Target, phosphoribosylpyrophosphate synthetase from Bacteroidota, possibly a single domain of it: MITYTTLSEAINDLTKRGYTENFNIESDCIVCADNKIRLKPDEFEIDEVYRFQEMSDLDNESILYAISSEVNKIKGLLVNAYGIYSDTATTELVRKLGQKDK

Starting binder, an antibody Fv with heavy chain (HC) and light chain (LC), each numbered sequentially: VH: QVQLQESGPGLVKPSETLSVTCTVSGGSSSLDYQLFGWIRQPPGKGLEWIGSILVGINANYNPSLKSRVTISVDTSKNQFSLKLSSVTAADTAVYYCARISTVSSDDDPLLMSRVVSHWGQGTLVTVSS VL: DIQMTQSPSTLSASVGDSVTITCRASQSISSLLAWYQQKPGKAPKLLIYKASTLLSGVPSRFSGSGSGTEFTLTISSLQPDDFATYYCQQGVYNGITFGQGTKLEIK

This is the structural model for those sequences.
């Protein structure tokens, strides 16, 4: 069982494990920043989920998703340090991203 | 221990680009994956969020300013900068750089809020002929 | 767009009074509200986040409550240092939105 203490540690290791793309949430999909490939909820799988709480002046929080799409042959990371509701994400995308939190 | 200090020209001519730089000190050795932002306050008026950058990941901008705003980072100098193009007198304000923390709802861990944990001292930028 | 409305815009009070400032969000933000204090010529500073959690070093006479769309900041036993402008803030939707501010003046 792999565990990470910090967001930076997790990003560095997951990148070495092949999760090299950077995804962002855009409405009903996630979008690869470099090549603009768009993935709908049924076009990707959430392989791993990590939640971080950094000790600072506040309990600074973030969620990291390791994501793969076999159809598009890509793997990457989605960092959510500002909430998925802030990008007006659709109900389907919110539900998909929440299923790994149990 | 995080400290933020704004710098830049205090006077900008109309139609030109306003530029302010924030130097970050006293915190982590790297800015990577931290959330920083810009907030402005016209004299005698309220606070307006301009935009934020999650360093190494993405930036988000106030929709009312989005077409004119760029936030950039120079990690080697521990700095991030604001550029606001095509300025008018309405852009005269005190400009604050900020470090932003994210906190989550106890009821829904996917529901999160940005909170400004640290503010720079602010720098007045005046747009005048 | 989410709107944050504070009331009153100006509040006059005396040292020793207790005062309440109200903030209303145009849509529910759960308990994810922050309060800031700003003195003239100074940057704002964070007092309260998540509606009721006091930042370390903030005097216990400051308290916050509320959830959903209605929130209050209460300052009991006002001290001279408390006369300032107060802002509420949401950071859930569409970035960050501040209320218009409430100026607390000495009577």
């Amino acid at each position: 069982m792999i565990t990470y203490t910090t967001l930076s540690e997790a990003i560095n290791d997951l990148t070495k494990r092949g999760y090299t793309e950077n995804f962002n949430i855009e409405s009903d999909c996630i979008v690869c920043a470099d090549n603009k490939i768009r993935l709908k909820p049924d076009e990707f799988e959430i392989d791993e989920v990590y939640r971080f709480q950094e000790m600072s002046d506040l309990d600074n929080e973030s969620i990291l998703y390791a994501i793969s799409s076999e159809v598009n042959k890509i793997k990457g990371l989605l960092v959510n340090a500002y909430g998925i509701y802030s990008d007006t994400a659709t109900t389907e995308l919110v539900r998909k991203l929440g299923q790994k939190d149990k | 221990q995080v400290q933020l200090q704004e710098s830049g020209p205090g006077l900008v001519k109309p139609s030109e680009t306003l530029s302010v730089t924030c130097t970050v000190s006293g915190g982590s050795s790297s800015l990577d994956y931290q959330l920083f932002g810009w907030i402005r306050q016209p004299p005698g008026k309220g606070l307006e969020w301009i935009g934020s950058i999650l360093v190494g990941i993405n930036a988000n901008y106030n929709p009312s300013l989005k077409s004119r705003v760029t936030i950039s980072v120079d990690t080697s100098k521990n700095q991030f900068s604001l550029k606001l193009s095509s300025v008018t007198a309405a852009d005269t304000a005190v400009y604050y750089c900020a470090r932003i923390s994210t906190v989550s709802s106890d009821d829904d861990p996917l529901l999160m809020s940005r909170v400004v944990s640290h503010w720079g001292q602010g720098t007045l930028v005046t747009v005048s002929s | 767009d989410i709107q944050m409305t504070q009331s009153p815009s100006t509040l006059s009070a005396s040292v020793g009074d207790s005062v309440t400032i109200t903030c209303r969000a145009s849509q529910s933000i759960s308990s994810l509200l922050a309060w800031y204090q700003q003195k003239p010529g100074k940057a704002p500073k964070l007092l309260i986040y998540k509606a009721s959690t006091l930042l370390s070093g903030v005097p216990s006479r400051f308290s916050g409550s509320g959830s959903g769309t209605e929130f209050t900041l209460t300052i009991s036993s006002l001290q001279p240092d408390d006369f300032a402008t107060y802002y509420c803030q949401q950071g859930v939707y569409n970035g960050i939105t501040f209320g218009q501010g409430t100026k607390l003046e000495i009577k």

Structures and outcomes here are computed, not measured: every effect reported rests on the interface score that a structure prediction model gives.

## Trial 1: LC N94Q

The mutation is LC N94Q, in CDR-L3. In the starting design, which is the first incumbent, N94 makes only slight contact with the target's S86 and T88. (Binder residues are marked HC or LC throughout; the others belong to the target.)

The swap is predicted to be harmless, and the incumbent stays. Q94 brushes D87 instead. Both side chains are polar amides differing by one carbon, which probably explains why so little changes at this edge of the interface.

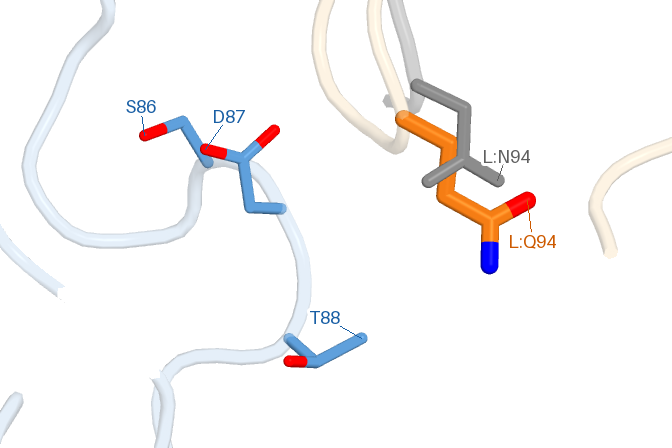
LC N94Q near target residues S86, D87 and T88, with the old side chain gray, the new one orange and the target blue. Dashes in these pictures mark polar contacts in a single prediction; the text counts only contacts that most of the models share.

## Trial 2: HC Y33W, L35F, T102I and LC Y49M

Four mutations arrive together. In CDR-H1, HC Y33 lies against L7, S8 and I11, and HC L35 grazes A81. In CDR-H3, HC T102 is a hub: its backbone hydrogen-bonds to N60 and pairs with the backbone of E61, while its side chain bonds to the backbone of A81. LC Y49, a framework residue, covers L58.

The combination is computed to be strongly unfavorable, so the incumbent stays. The model no longer places the binder with confidence, which leaves no new contacts to interpret. Isoleucine at 102 cannot make the side-chain hydrogen bond, a plausible part of the loss, but nothing here separates the four.

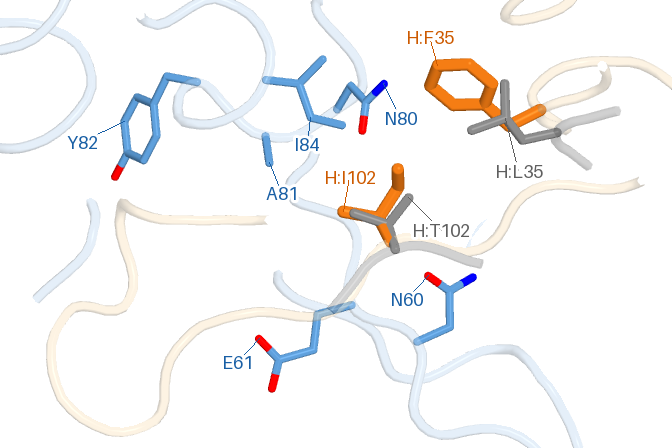
HC T102I and L35F near target residues N60, E61, N80, A81, Y82 and I84.

## Trial 3: HC S104R, M112L and LC Y49W, N94Y

HC S104, in CDR-H3, hydrogen-bonds to R51 and E61. HC M112, in the same loop, fills a patch made by E61, I63, Y82 and G83. LC Y49 sits on L58, and LC N94 lightly touches S86 and T88. The mutations are HC S104R, HC M112L, LC Y49W and LC N94Y.

By the score this version is inferior, and it is dropped. R104 now lies against both R51 and E61, L112 reaches only N80 and G83, W49 spans L58 and D59, and Y94 still makes only light contact. A likely contributor is the positive charge of R104 beside that of R51, though the mutations are not separated.

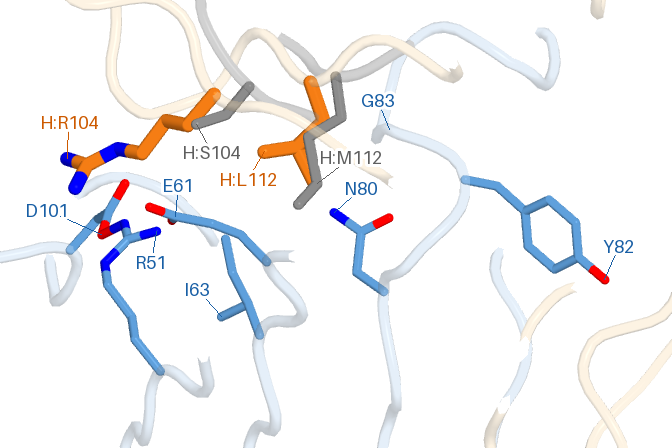
HC M112L and S104R near target residues R51, E61, I63, N80, Y82, G83 and D101.

## Trial 4: HC S101A

HC S101, in CDR-H3, rests against L58 and N60. The single mutation S101A removes its hydroxyl.

The change is predicted to be harmless; the incumbent is kept. A101 touches the same two residues, although nearby HC V115 loses its contact with L58. The hydroxyl made no hydrogen bond to the target, so its removal probably costs little.

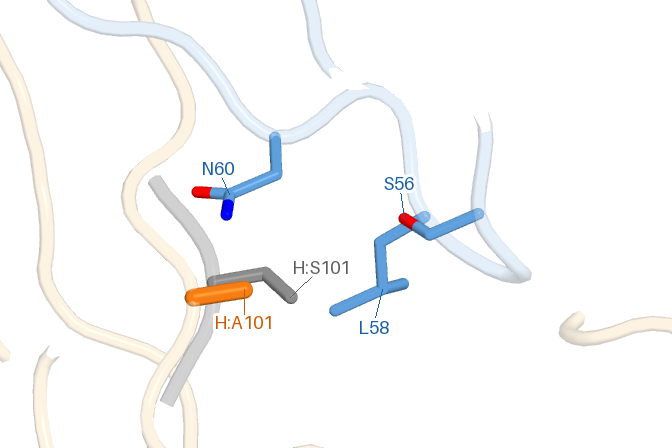
HC S101A near target residues S56, L58 and N60.

## Trial 5: HC V103L, P109G, S117I and LC N94F

Three of these mutations are in CDR-H3. HC V103 grazes D59 and E61, HC P109 offers a backbone hydrogen bond to R51, and HC S117 touches L58. The fourth replaces LC N94, at the edge near S86 and T88, with phenylalanine.

Taken together they are computed to be neutral, and the incumbent stays. L103 gains L58 and D59, I117 covers D57 and L58, and F94 settles on D87 and T88. G109 keeps the bond to R51, as might be expected of one made by the backbone. Against these gains, HC V115 and LC L46 let go of L58, so the added greasy surface may simply replace contacts that were already there.

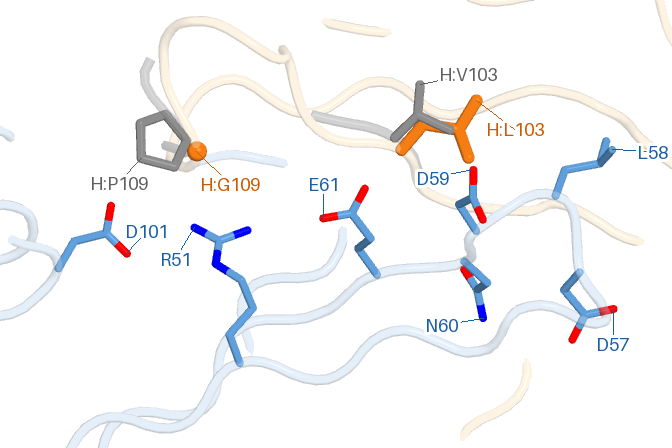
HC V103L and P109G near target residues R51, D57, L58, D59, N60, E61 and D101.

## Trial 6: HC S101A, D108L, R114G

S101A returns with two other CDR-H3 mutations. HC D108 hydrogen-bonds to Y85, and HC R114 lies along Y82; they become leucine and glycine.

The set is predicted to be harmless overall, and the incumbent remains. A101 holds L58 and N60, L108 finds no lasting partner, and G114 only skims Y82. HC L35 and HC S52 move onto Y82, the latter with a hydrogen bond, which may offset what the other positions lose.

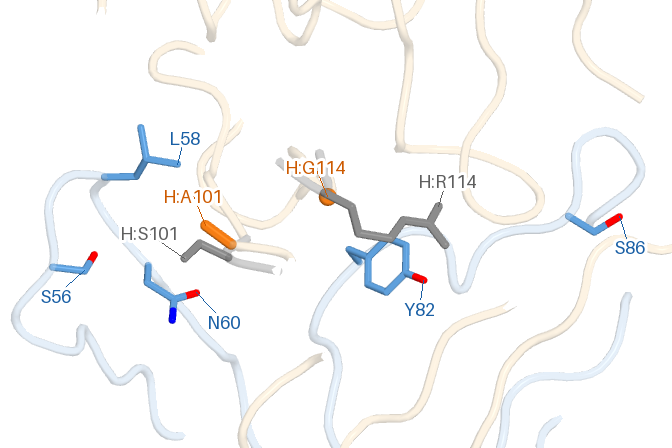
HC S101A and R114G near target residues S56, L58, N60, Y82 and S86.

## Trial 7: HC Y33I, L35M, N60V

HC Y33 covers L7, S8 and I11, HC L35 grazes A81, and HC N60, in CDR-H2, grazes Y82. The mutations are Y33I, L35M and N60V, all to hydrophobic side chains.

The result is inferior by the score, and the incumbent is retained. I33 keeps L7 and I11 but loses S8, while M35 and V60 both gain Y82. Elsewhere, hydrogen bonds from HC I57 to N22 and from HC D108 to Y85 disappear. The extra greasy contact with Y82 apparently does not make up for the lost polar ones.

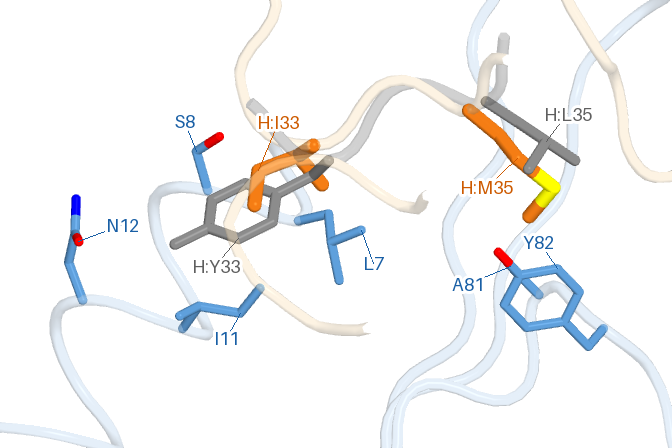
HC Y33I and L35M near target residues L7, S8, I11, N12, A81 and Y82.

## Trial 8: HC N60E and LC G91D, N94Q, I96L

HC N60 grazes Y82. On the light chain, all in CDR-L3, G91 and I96 have no lasting contact with the target, and N94 lightly touches S86 and T88. The mutations are HC N60E, LC G91D, LC N94Q and LC I96L.

This combination is computed to be favorable and becomes the new incumbent. The mutated residues themselves gain little: E60 and D91 skim Y82, Q94 skims S86, and L96 touches nothing. The clearer change is elsewhere, where HC Y33 gains a hydrogen bond to N12 and HC I57 shifts from V79 to I11. N94Q alone was neutral in the starting design; the contacts do not show which of the others matters.

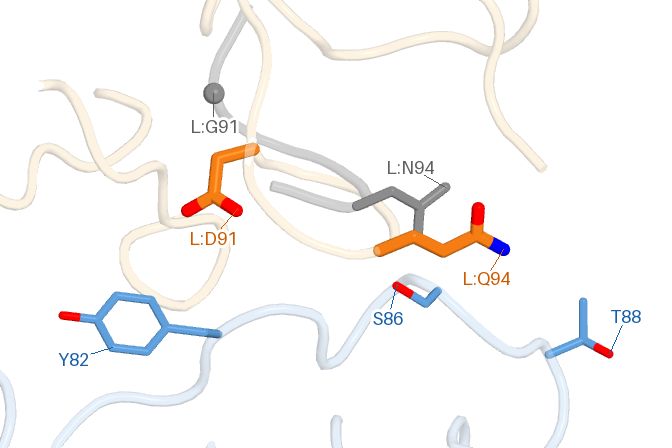
LC N94Q and G91D near target residues Y82, S86 and T88.

## Trial 9: HC P109Y and LC V92R, Y93H

In the new incumbent, HC P109 lies against R51, LC V92 grazes G83 and S86, and LC Y93 stacks its bulk on Y85 and S86. The mutations are HC P109Y, LC V92R and LC Y93H.

They are predicted to be very harmful together, and the incumbent stands. Y109 does gain contacts with I63 and D101, including a hydrogen bond to D101. H93, however, is left with a faint touch on D87. Losing a large aromatic residue from Y85 is a likely part of the cost, but the three changes are not isolated.

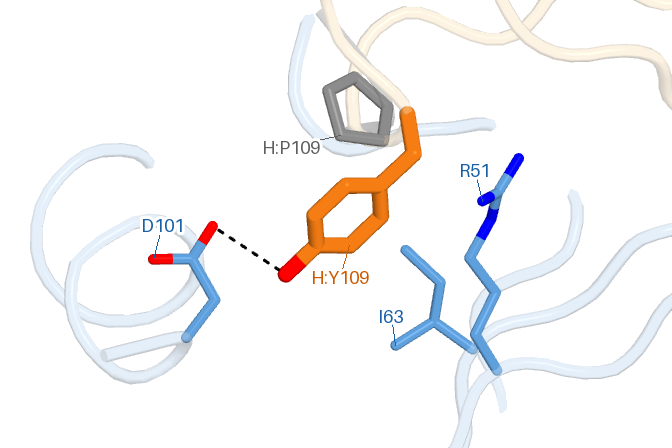
HC P109Y near target residues R51, I63 and D101.

## Trial 10: HC G56E, R114K, H118F

HC G56, in CDR-H2, lightly touches N22. In CDR-H3, HC R114 lies along Y82 and HC H118 lightly touches D57. They change to glutamate, lysine and phenylalanine.

By the score the trio is far inferior, and the incumbent is unchanged. E56 loses its target contact, K114 only skims A81 and Y82, and F118 presses on D57. A nonpolar ring against an acidic residue is a poor match and may contribute. HC I57, next to the mutated G56, also leaves I11 and N22.

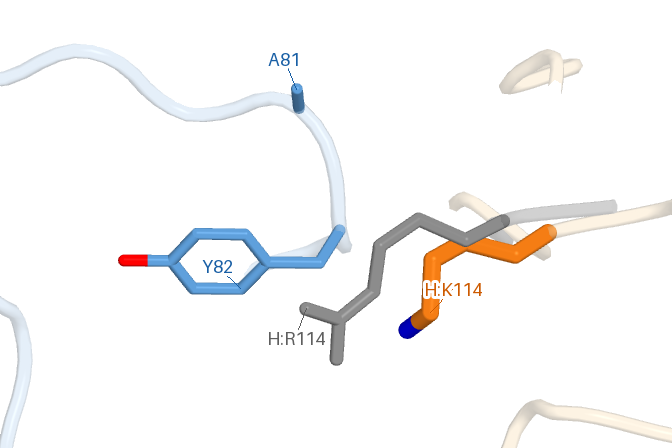
HC R114K near target residues A81 and Y82.

## Trial 11: HC D108F

HC D108, in CDR-H3, both hydrogen-bonds to Y85 and lies against it. The single mutation D108F exchanges a charged side chain for an aromatic one.

It is computed to be unfavorable, so D108 stays. F108 finds no lasting contact with the target, even though Y85 is itself aromatic. The lost hydrogen bond is the probable reason, and a new contact between HC M112 and E61 does not compensate.

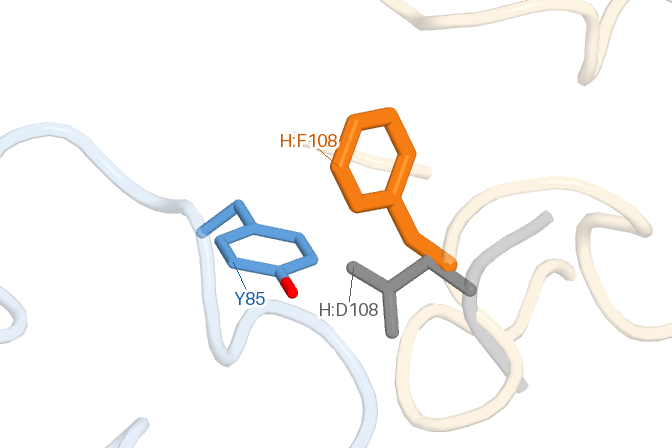
HC D108F near target residue Y85.

## Trial 12: HC Y33H

HC Y33 hydrogen-bonds to N12 and touches S8, I11 and N12. The single mutation Y33H puts a smaller polar ring there.

The mutation is predicted to be helpful, and H33 joins the incumbent. It hydrogen-bonds to S8 and keeps S8 and I11, while giving up N12. Since one hydrogen bond replaces another, the contacts alone do not fully explain the gain; a smaller polar ring may simply suit this mixed surface better.

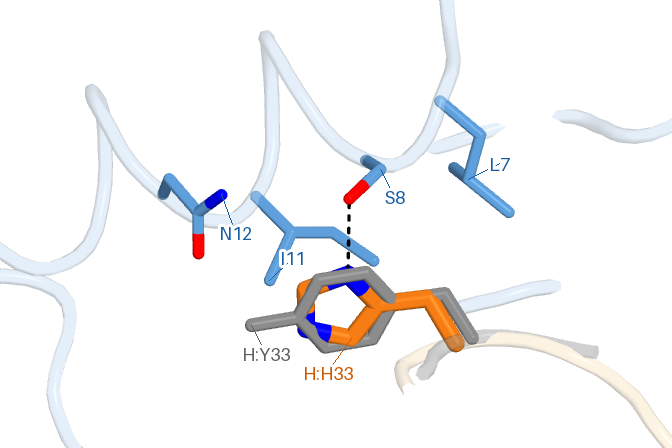
HC Y33H near target residues L7, S8, I11 and N12.

## Trial 13: HC D108F

D108F is tried again, now beside H33. As before, D108 hydrogen-bonds to Y85 and rests on it.

Once more the mutation is inferior by the score, and the incumbent keeps D108. F108 again has no lasting target contact, HC M112 again reaches E61, and HC N58 loses its packing against N24. The loss of the polar link to Y85 remains the simplest explanation.

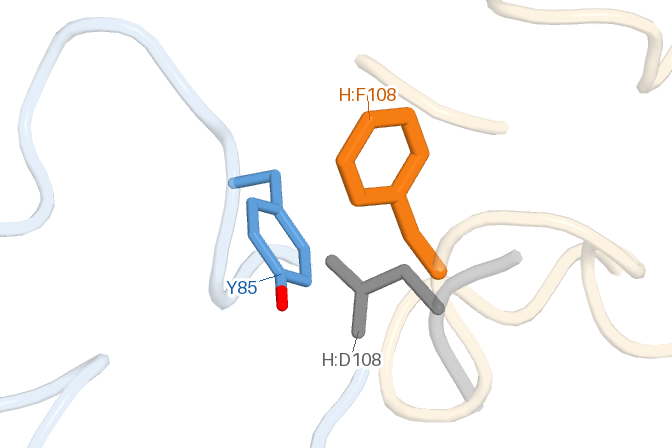
HC D108F near target residue Y85.

## Trial 14: HC F36W, S101A, D108F

D108F is now joined by S101A and by F36W, in CDR-H1. F36 has no lasting contact with the target, S101 sits on L58 and N60, and D108 bonds to Y85.

The set is predicted to be harmful and is not carried forward. W36 still does not reach the target, A101 keeps both its neighbors, and F108 only grazes Y85. Because D108F alone is unfavorable in this same incumbent, it may account for the result.

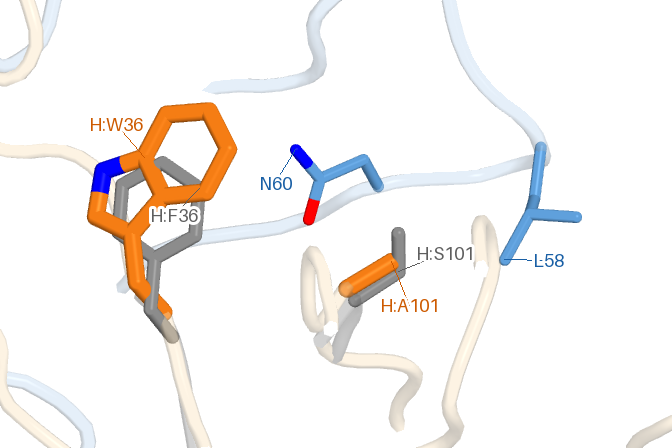
HC S101A and F36W near target residues L58 and N60.

## Trial 15: HC H33Y and LC D91G, Q94N, L96I

These mutations return four positions to their starting residues. HC H33 hydrogen-bonds to S8 and touches I11, LC D91 grazes Y82, and LC Q94 and L96 have no lasting contact.

The reversal is computed to be unfavorable; the incumbent holds. Y33 regains L7 but has no hydrogen bond, and N94 gains one to D87. HC N58 loses its bond to the backbone of F23. The lost polar contact at S8 fits the result, though the light-chain changes could also contribute.

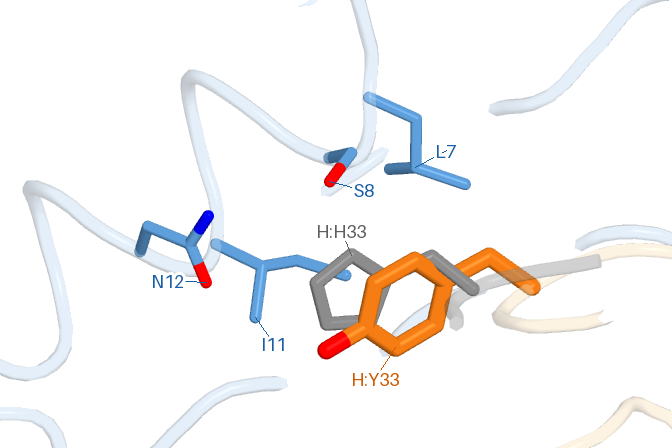
HC H33Y near target residues L7, S8, I11 and N12.

## Trial 16: HC V103T, D108F, L111G

All three mutations are in CDR-H3. HC V103 grazes L58, D59 and E61, HC D108 hydrogen-bonds to Y85, and HC L111 also lies against Y85. They become threonine, phenylalanine and glycine.

This combination is superior by the score and becomes the incumbent. T103 hydrogen-bonds to E61, F108 now rests firmly on Y85, and G111 makes only light contacts. HC T102 also gains side-chain hydrogen bonds to N60 and the backbone of E61. Removing the bulk of L111 may free Y85 for F108, but the trial does not isolate any of the three.

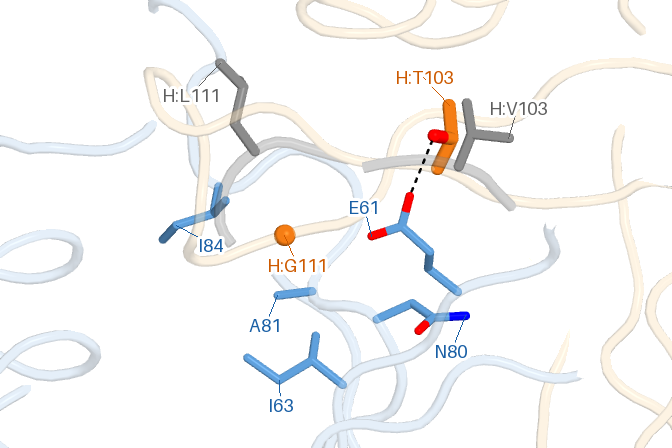
HC L111G and V103T near target residues E61, I63, N80, A81 and I84, with the old binder laid onto the new pose.

## The final design

The design from trial 16 is the overall best, and is predicted to be far superior to the start. It carries HC Y33H, N60E, V103T, D108F and L111G, with LC G91D, N94Q and I96L: VH: QVQLQESGPGLVKPSETLSVTCTVSGGSSSLDHQLFGWIRQPPGKGLEWIGSILVGINAEYNPSLKSRVTISVDTSKNQFSLKLSSVTAADTAVYYCARISTTSSDDFPLGMSRVVSHWGQGTLVTVSS VL: DIQMTQSPSTLSASVGDSVTITCRASQSISSLLAWYQQKPGKAPKLLIYKASTLLSGVPSRFSGSGSGTEFTLTISSLQPDDFATYYCQQDVYQGLTFGQGTKLEIK

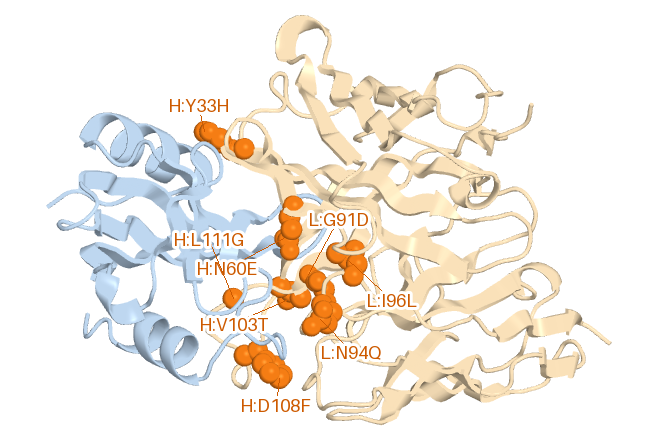
The whole final complex, target pale blue and binder pale orange, with side chains that differ from the start as orange spheres.

## What this target wants from a binder

The predictions favor a CDR-H3 that combines polar and greasy contacts. Along N60 and E61, HC T102, T103 and S104 supply hydrogen bonds, so small hydroxyl side chains look well suited. Arginine at 104 is best avoided, since it sits near R51, though it was tested only in company. HC S101 tolerates alanine. Deeper in the loop, HC L110 covers V94, L97 and G98, and HC M112 covers I63 and its neighbors; hydrophobic side chains fit there.

Y85 favors an aromatic partner only in the right setting. Phenylalanine at HC 108 is unfavorable by itself and appears in a favorable design only alongside L111G and V103T. LC Y93 also rests on Y85, and its one replacement, by histidine, came in a strongly unfavorable group.

At HC 33, facing S8 and I11, histidine is favored over tyrosine. Isoleucine and tryptophan appeared only in losing combinations. LC 94 is forgiving: glutamine there is neutral by itself.

The acidic residues E26, D57 and E61 meet positive charges from HC K66, HC R99 and LC K50 in the final model. Those three were never varied, so keeping them is a sensible inference, not a tested result. HC H118 hydrogen-bonds to D57, and phenylalanine there is a doubtful choice. L58 offers a greasy spot for LC Y49 and L55.